# Mutating a minibinder against a DUF6966 domain-containing protein

The target was a DUF6966 domain-containing protein from Pseudomonadota.

Target sequence: MGPKTQELVSVLDELASVLESDGNTYWSGWVLKVRARLLNSDYSGIELLLSAYGGMGSLNDVVLGQNNKDGVIEWKPEHTGLNERFTVLSSKAWELASAIKRSQ

Starting minibinder: SSSGLRIKVEFEGGKVTSVTRLSEDPPFPESLKELLREMFNEALESDNPRGVFVSYIKRVIEETGDPEEADMILIMLMQFIIDRKRRLQ

Computed backbone of the complex, before any changes:
């Protein structure tokens, strides 16, 4: 596994962790699916990941840090930092996946 | 900012029946509650919920009297509706 792919797997681990910590199991599961493909040398994982960027309801539209219990929605105290970290990790994953695609 | 904002969304038969503010602060005016209920239900039926919210933004700002609060309300409801529509599909 090349160094960019190793770095991408590490970024996806952190990204899945951030998503899971906020209870976003849909996107956490998506990210782990991509990671699993890359760990099995299945580089269709690159196209799968890139397909999640752009469009309505995509990874680009995710906002973290909300509690929703019994129809009551509120911001978690940590929502600003949580979303900043999510944005950094999501952008890094896109950059790495794009670079890997260009080198193929 | 509106980071302490708490909103209750109530459903009946798969439709939103009310969108209310939970806090010690003044409740939403009745006109704002009706507007948010209308917006939410329209977005539930739309293939483009973001476009629906954009079409309501000026009216929501007018009813809240605070563009920052209006923005926070819309962000909160947008994420909620996207998640709900995904689960219904």
């Amino acid at each position: 596994m090349g160094p960019k792919t190793q770095e991408l797997v590490s970024v996806l681990d952190e990204l899945a962790s951030v998503l899971e910590s906020d209870g976003n199991t849909y996107w956490s599961g998506w990210v782990l699916k991509v990671r699993a493909r890359l760990l099995n040398s299945d580089y269709s994982g690159i196209e799968l990941l890139l397909s999640a960027y752009g469009g309505m309801g995509s990874l680009n539209d995710v906002v973290l840090g909300q509690n929703n219990k019994d129809g009551v929605i509120e911001w978690k105290p940590e929502h600003t930092g949580l979303n900043e970290r999510f944005t950094v990790l999501s952008s890094k994953a896109w950059e790495l996946a794009s670079a890997i695609k260009r080198s193929q | 900012s509106s980071s302490g904002l708490r909103i209750k969304v109530e459903f009946e038969g798969g439709k939103v029946t009310s969108v209310t503010r939970l806090s010690e602060d003044p409740p939403f005016p009745e006109s704002l509650k009706e507007l948010l209920r209308e917006m939410f239900n329209e977005a539930l039926e739309s293939d483009n919920p973001r476009g629906v919210f954009v079409s309501y933004i000026k009216r929501v700002i007018e009813e809240t009297g605070d563009p920052e609060e209006a923005d926070m309300i819309l962000i909160m409801l947008m994420q909620f509706i996207i998640d709900r529509k995904r689960r219904l599909q």

Every structure and effect on binding described here was computed rather than measured in an experiment.

## Candidate 1: R50L+M76K

Binder R50, on helix 2, formed a salt bridge with target D61, while M76, on helix 3, rested against target I73, E74 and W75. With R50L+M76K, the binder was predicted to hold the target less firmly, so the starting design remained the incumbent. No reliable bound structure emerged. Losing a charge pair or putting a charge among hydrophobic side chains could each have contributed.

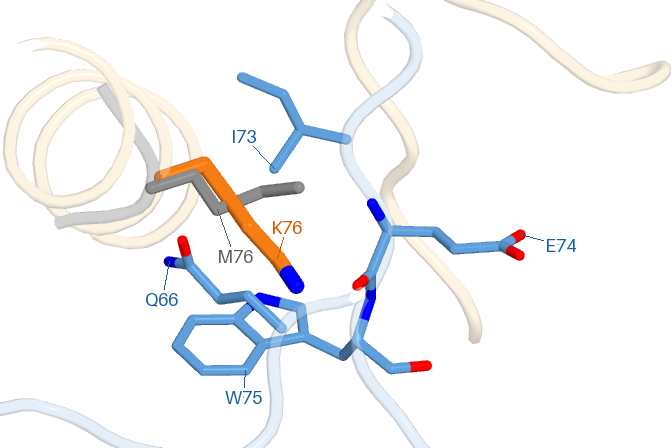
M76K overlaid on the earlier pose near target Q66, I73, E74 and W75, with the old side chain gray, the new one orange and target residues blue. The close-ups each come from a single predicted structure, whose polar contacts are dashed; the text goes by what most predictions agree on, which may be fewer bonds.

## Candidate 2: F40M+M72S

Binder F40, on helix 1, had no consistent target contact, and M72, on helix 3, lay against target W75. Under F40M+M72S, the modelled interaction was favoured, and this became the incumbent. M40 also lacked a partner, but S72 hydrogen-bonded to W75, and binder M76 gained a backbone hydrogen bond to target Q66. A small polar group may suit the tryptophan's edge, although neither mutation was tested alone.

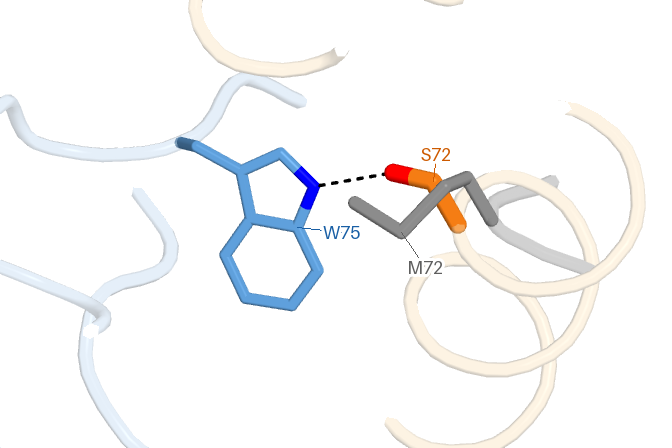
M72S beside target W75.

## Candidate 3: M76R

Binder M76 now combined its hydrogen bond to target Q66 with packing on I73, E74 and W75. The predicted outcome for M76R was a large loss of affinity, and it was discarded. The binder could not be placed with confidence. Arginine's bulky, charged tip is costly to strip of water, so it probably fitted poorly where methionine had covered nonpolar surface.

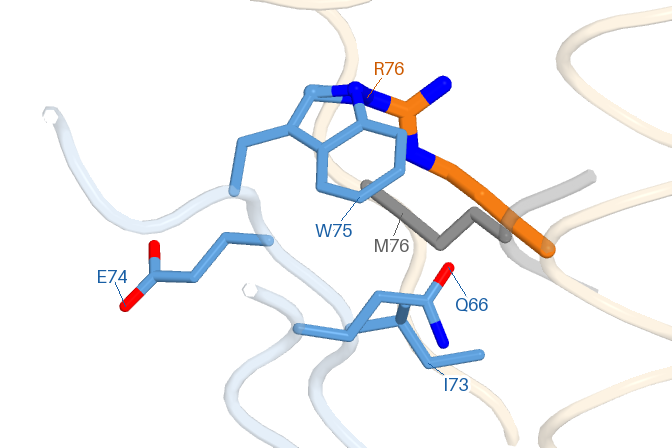
M76R with target Q66, I73, E74 and W75.

## Candidate 4: L77K+R86G

On binder helix 3, L77 grazed target I73, while R86 leaned on target Y26 and hydrogen-bonded to the G57 backbone. The computed interface for L77K+R86G was far worse than that of the incumbent, which stayed. The binding mode became uncertain. Glycine removes the side chain and tends to loosen helices, and lysine might have disturbed hydrophobic packing.

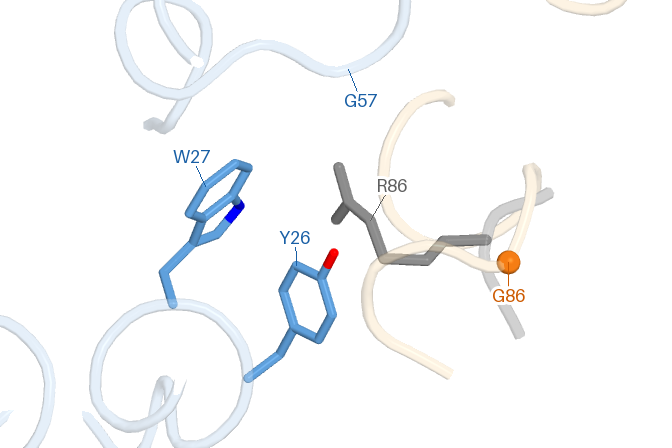
R86G with target Y26, W27 and G57.

## Candidate 5: R6D+R86P

Binder R6, just before strand 1, packed against target E74 and formed a salt bridge with it; R86 engaged target Y26 and G57. With R6D+R86P, the binder was expected to hold on far less firmly, and the pair was dropped. There was no dependable complex to inspect. Aspartate could repel E74, and proline could distort the end of helix 3.

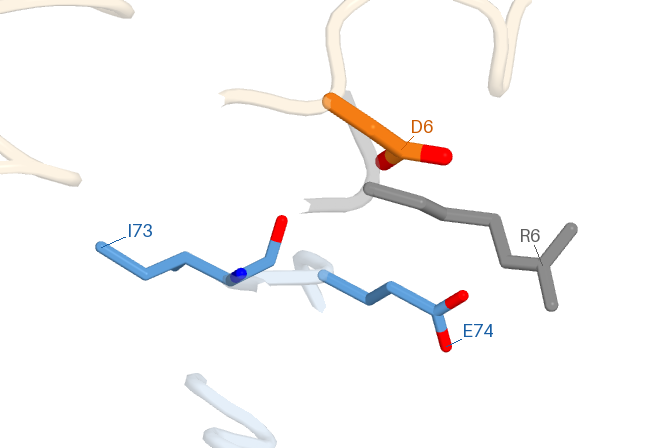
R6D beside target I73 and E74.

## Candidate 6: M76Q

This mutation again replaced the binder methionine lying across target I73, E74 and W75. Under M76Q, the predicted interaction was disfavoured, so methionine stayed. No convincing pose was found. Glutamine is neutral and close to methionine in size, which suggests that the position needed hydrophobic character and that avoiding charge was not enough.

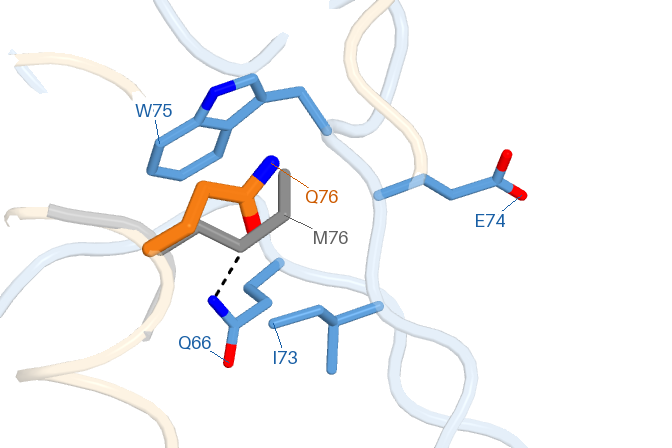
M76Q with target Q66, I73, E74 and W75.

## Candidate 7: R6N+D47I+R50N+Q79Y

Binder R6 and R50 paired with target E74 and D61, and loop residue D47 brushed target M56. Binder Q79, on helix 3, hydrogen-bonded to the target V63 backbone and packed against V63 and Q66. The prediction for R6N+D47I+R50N+Q79Y was a large loss of affinity, and the set was rejected. Its placement was unresolved. Removing both salt bridges was a plausible cause, as was crowding by tyrosine.

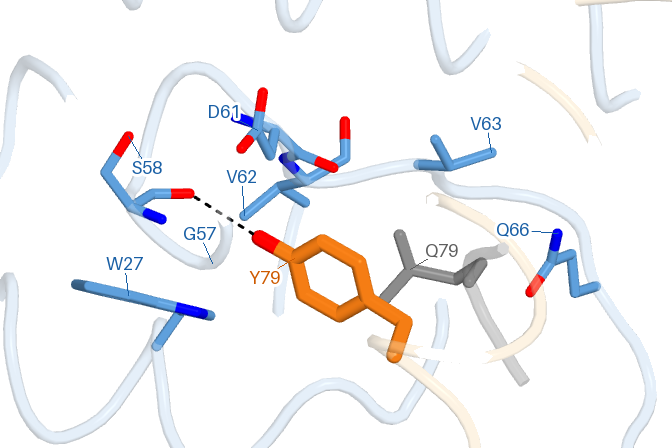
Q79Y among target residues including W27, D61, V63 and Q66.

## Candidate 8: M78F

Binder M78, on helix 3, had no persistent target contact. The computed interface for M78F was about equal to that of the incumbent, which was retained. F78 packed against target D61 and binder I82 against target M56, but the bond from binder M76 to target Q66 disappeared. The gains and the loss may have cancelled.

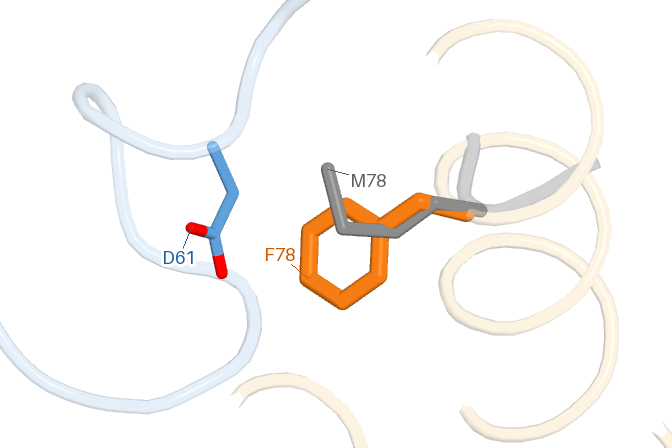
M78F beside target D61.

## Candidate 9: R50M+I75N

Binder R50 paired with target D61, and I75, on helix 3, sat against target V63 and W75. With R50M+I75N, the binder was predicted to grip less firmly, and neither mutation was kept. No trustworthy structure resulted. Each swap probably mismatched its surroundings: methionine cannot form a salt bridge, and asparagine is a poor partner for hydrophobic side chains.

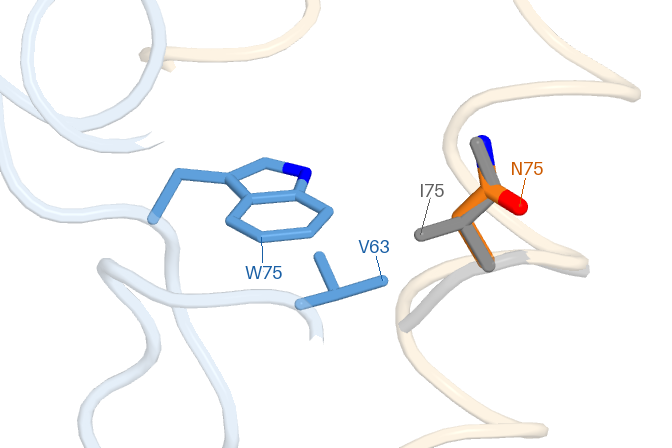
I75N with target V63 and W75.

## Candidate 10: S3D

S3, in the binder's N-terminal loop, only skimmed target W75. Under S3D, the modelled interaction was essentially unaffected, and the incumbent stood. D3 formed a hydrogen bond to target H79. Such a bond from a presumably mobile tail may do little more than replace bonds to water.

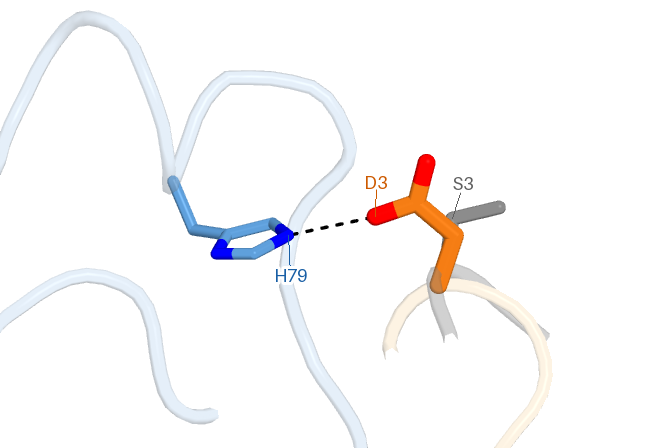
S3D beside target H79.

## Candidate 11: Q79K

Binder Q79 lay along target V63 and Q66, hydrogen-bonded to the V63 backbone. The predicted outcome for Q79K was a gain of affinity, making it the incumbent. K79 kept those contacts and also reached target W75. Binder I7 gained packing on target I73, although S72 lost its bond to target W75 and I75 its packing on target V63. Lysine's longer, flexible hydrocarbon stem may have fitted better, and its charge may have suited the acidic neighbourhood.

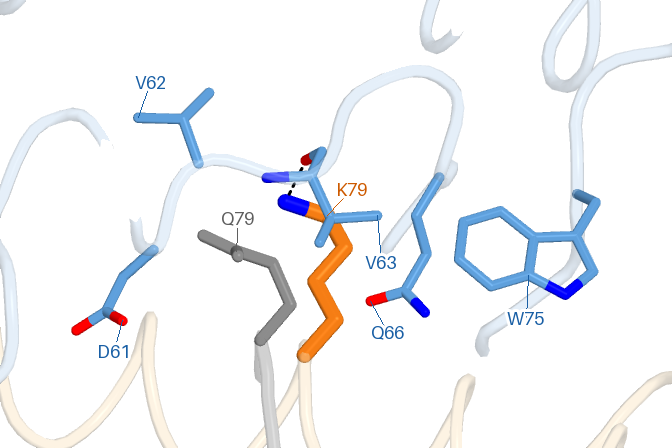
Q79K with target D61, V62, V63, Q66 and W75.

## Candidate 12: R87A

Binder R87, near the end of helix 3, made marginal contact with target N68. The computed interface for R87A was better than the incumbent's, and the mutation was carried forward. A87 had no regular target partner, so the contacts did not explain the gain. Alanine's preference for helices was one possibility.

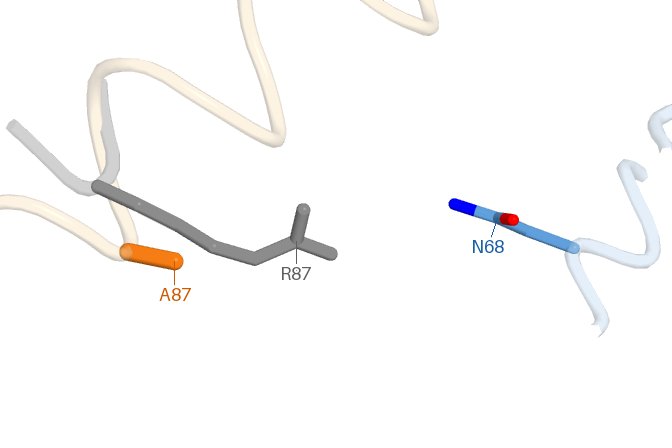
R87A near target N68.

## Candidate 13: D25E

D25 sat in a binder loop without lasting target contact. With D25E, the binder was expected to hold the target about as firmly, and D25 stayed. E25 was similarly uninvolved, though binder K79 picked up packing on target L64. Keeping the same charge away from the interface probably changed little.

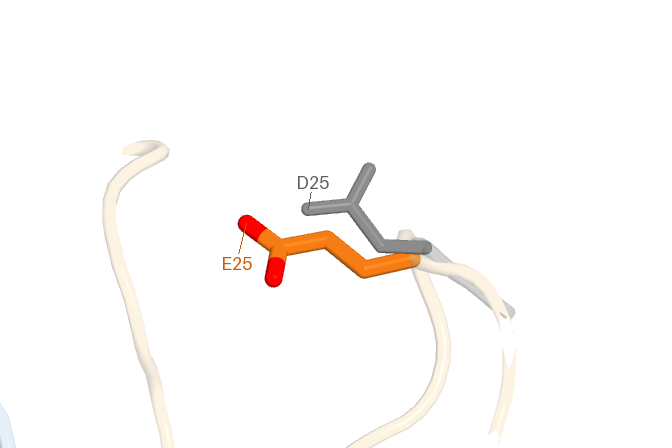
D25E, with no target residue close enough to draw.

## Candidate 14: L5P+T17A+D71E+M78F

Binder loop residue L5 lightly touched target I73, E74 and W75. T17, on binder strand 2, and D71 and M78, on helix 3, had no stable target contacts. Under L5P+T17A+D71E+M78F, the predicted interaction was favoured, and all four entered the incumbent.

P5 grazed target I73 and E74, A17 and E71 remained uninvolved, and F78 packed on target D61. Binder S72 regained its bond to target W75 and I75 its packing on target V63, while M76 lost its bond to target Q66. Proline may have stiffened the approach to strand 1, but no single mutation could be credited, and M78F alone had been neutral in an earlier background.

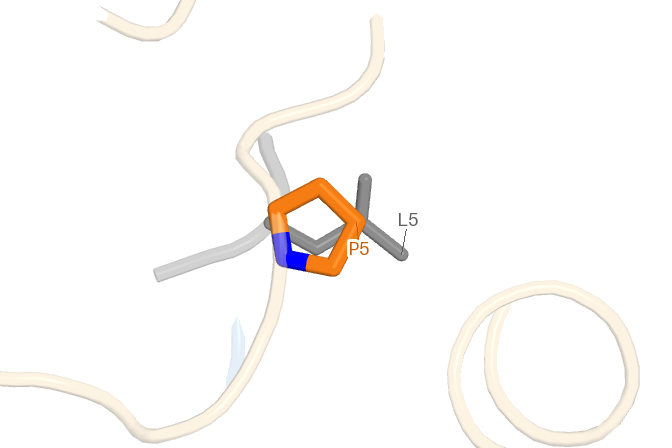
L5P, with no target residue near enough to show.

## Candidate 15: F78G

Binder F78 now rested on target D61. The prediction for F78G was a loss of affinity, so phenylalanine stayed. G78 made no sustained contact, although binder M76 recovered its bond to target Q66. Since methionine had earlier matched phenylalanine without that packing, glycine's weakening of the helix may have mattered as much as the missing ring.

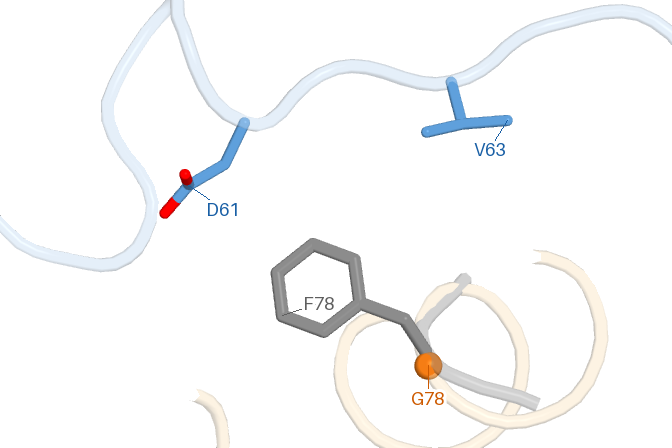
F78G with target D61 and V63.

## Candidate 16: K33Q+K79R

Binder K33, on helix 1, had no regular target partner, while K79 engaged target V63 and Q66. The computed interface for K33Q+K79R was far worse than the incumbent's, and the pair was rejected. Q33 stayed uninvolved, and R79 kept lysine's contacts while adding a salt bridge to target D22. Binder M76 bonded to target Q66 again, and binder K85 packed on target M56. These contacts did not explain the drop.

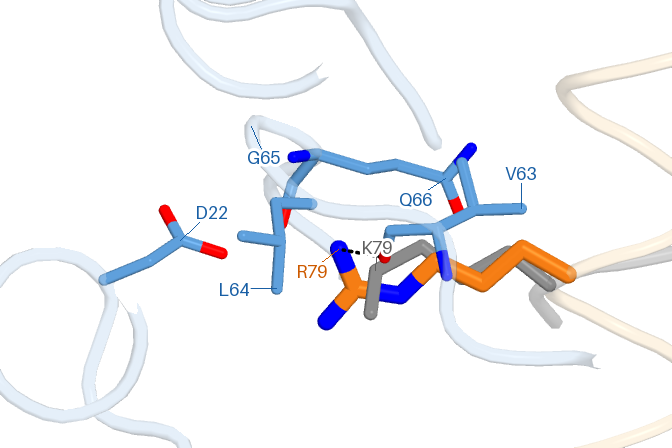
K79R with target D22, V63, L64, G65 and Q66.

## Candidate 17: R6F+K8I+K79H+I82A

Binder R6 paired with target E74, and K8, on strand 1, lay against target V72. On helix 3, K79 engaged target V63 and Q66, and I82 brushed target M56 and D61. With R6F+K8I+K79H+I82A, the binder was predicted to hold far less firmly, leaving the incumbent in place. No clear binding mode emerged. Losing the E74 salt bridge and lysine's reach at binder position 79 could both have hurt.

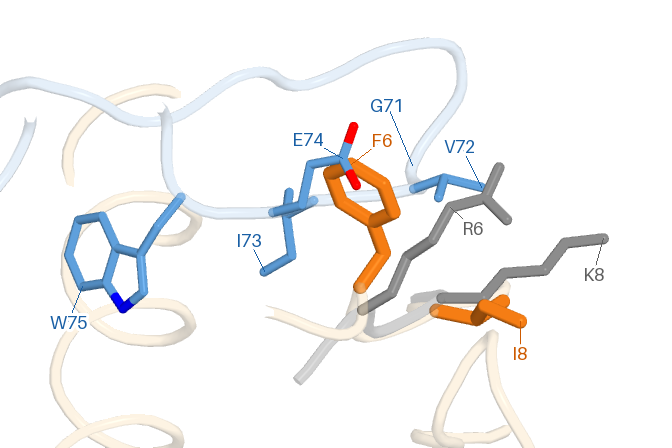
R6F and K8I overlaid on the earlier pose beside target G71 through W75.

## Candidate 18: S3D+P49V+Y56F+T64S

Binder S3 skimmed target W75. On binder helix 2, P49 packed against target M56, while Y56 and T64 had no consistent target contacts. Under S3D+P49V+Y56F+T64S, the modelled interaction was about the same, and the incumbent was kept. D3 grazed target H79, V49 still met M56, and F56 and S64 remained uninvolved. Valine probably supplied much the same small nonpolar surface as proline.

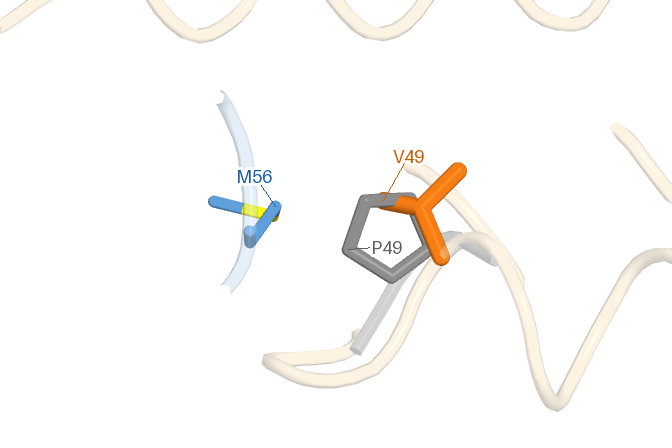
P49V beside target M56.

## The final design: L5P+T17A+F40M+D71E+M72S+M78F+Q79K+R87A

Candidate 14 was the overall best, with a confidently modelled interface and far better predicted binding than the start.

Final sequence: SSSGPRIKVEFEGGKVASVTRLSEDPPFPESLKELLREMMNEALESDNPRGVFVSYIKRVIEETGDPEEAESILIMLFKFIIDRKRALQ

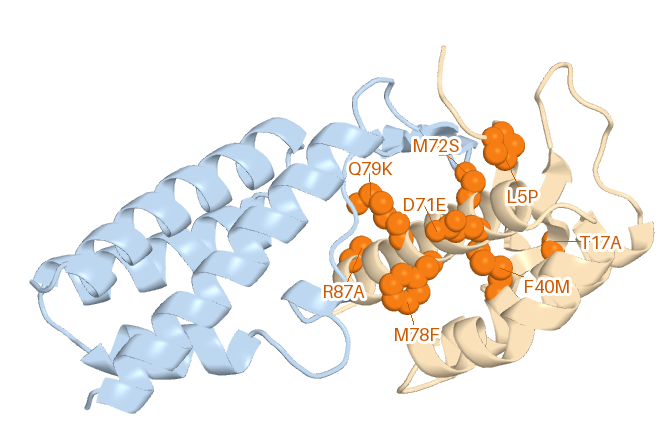
The final complex, with the target pale blue, the binder pale orange and side chains that differ from the start as orange spheres.

## What this target wants from a binder

The predictions favoured a paired strand alongside a packing helix. Binder I7 and V9 made backbone hydrogen bonds to target I73 and G71, with binder K8 and L22 against target V72. On helix 3, hydrophobic I75, M76 and F80 covered target V63, I73 and W75. The clearest evidence was at binder position 76, where methionine beat both glutamine and arginine.

Around that patch, the favoured designs kept three binder arginines: R6 for target E74, R50 for target D61 and the N60 backbone, and R86 for target Y26 and G57. Every candidate replacing one fared worse, though always with other mutations present. Lysine was preferred to glutamine at binder position 79, and alanine to arginine at 87. Binder S72 and F78 fitted against target W75 and D61, but brought gains only as part of combinations.

The predictions argued against polar residues in the hydrophobic patch, glycine or proline in helix 3, and removing the positive charges facing target acids. They also cautioned against trusting a new contact alone: S3D added a hydrogen bond without benefit, and K33Q+K79R added a salt bridge while predicted binding fell sharply.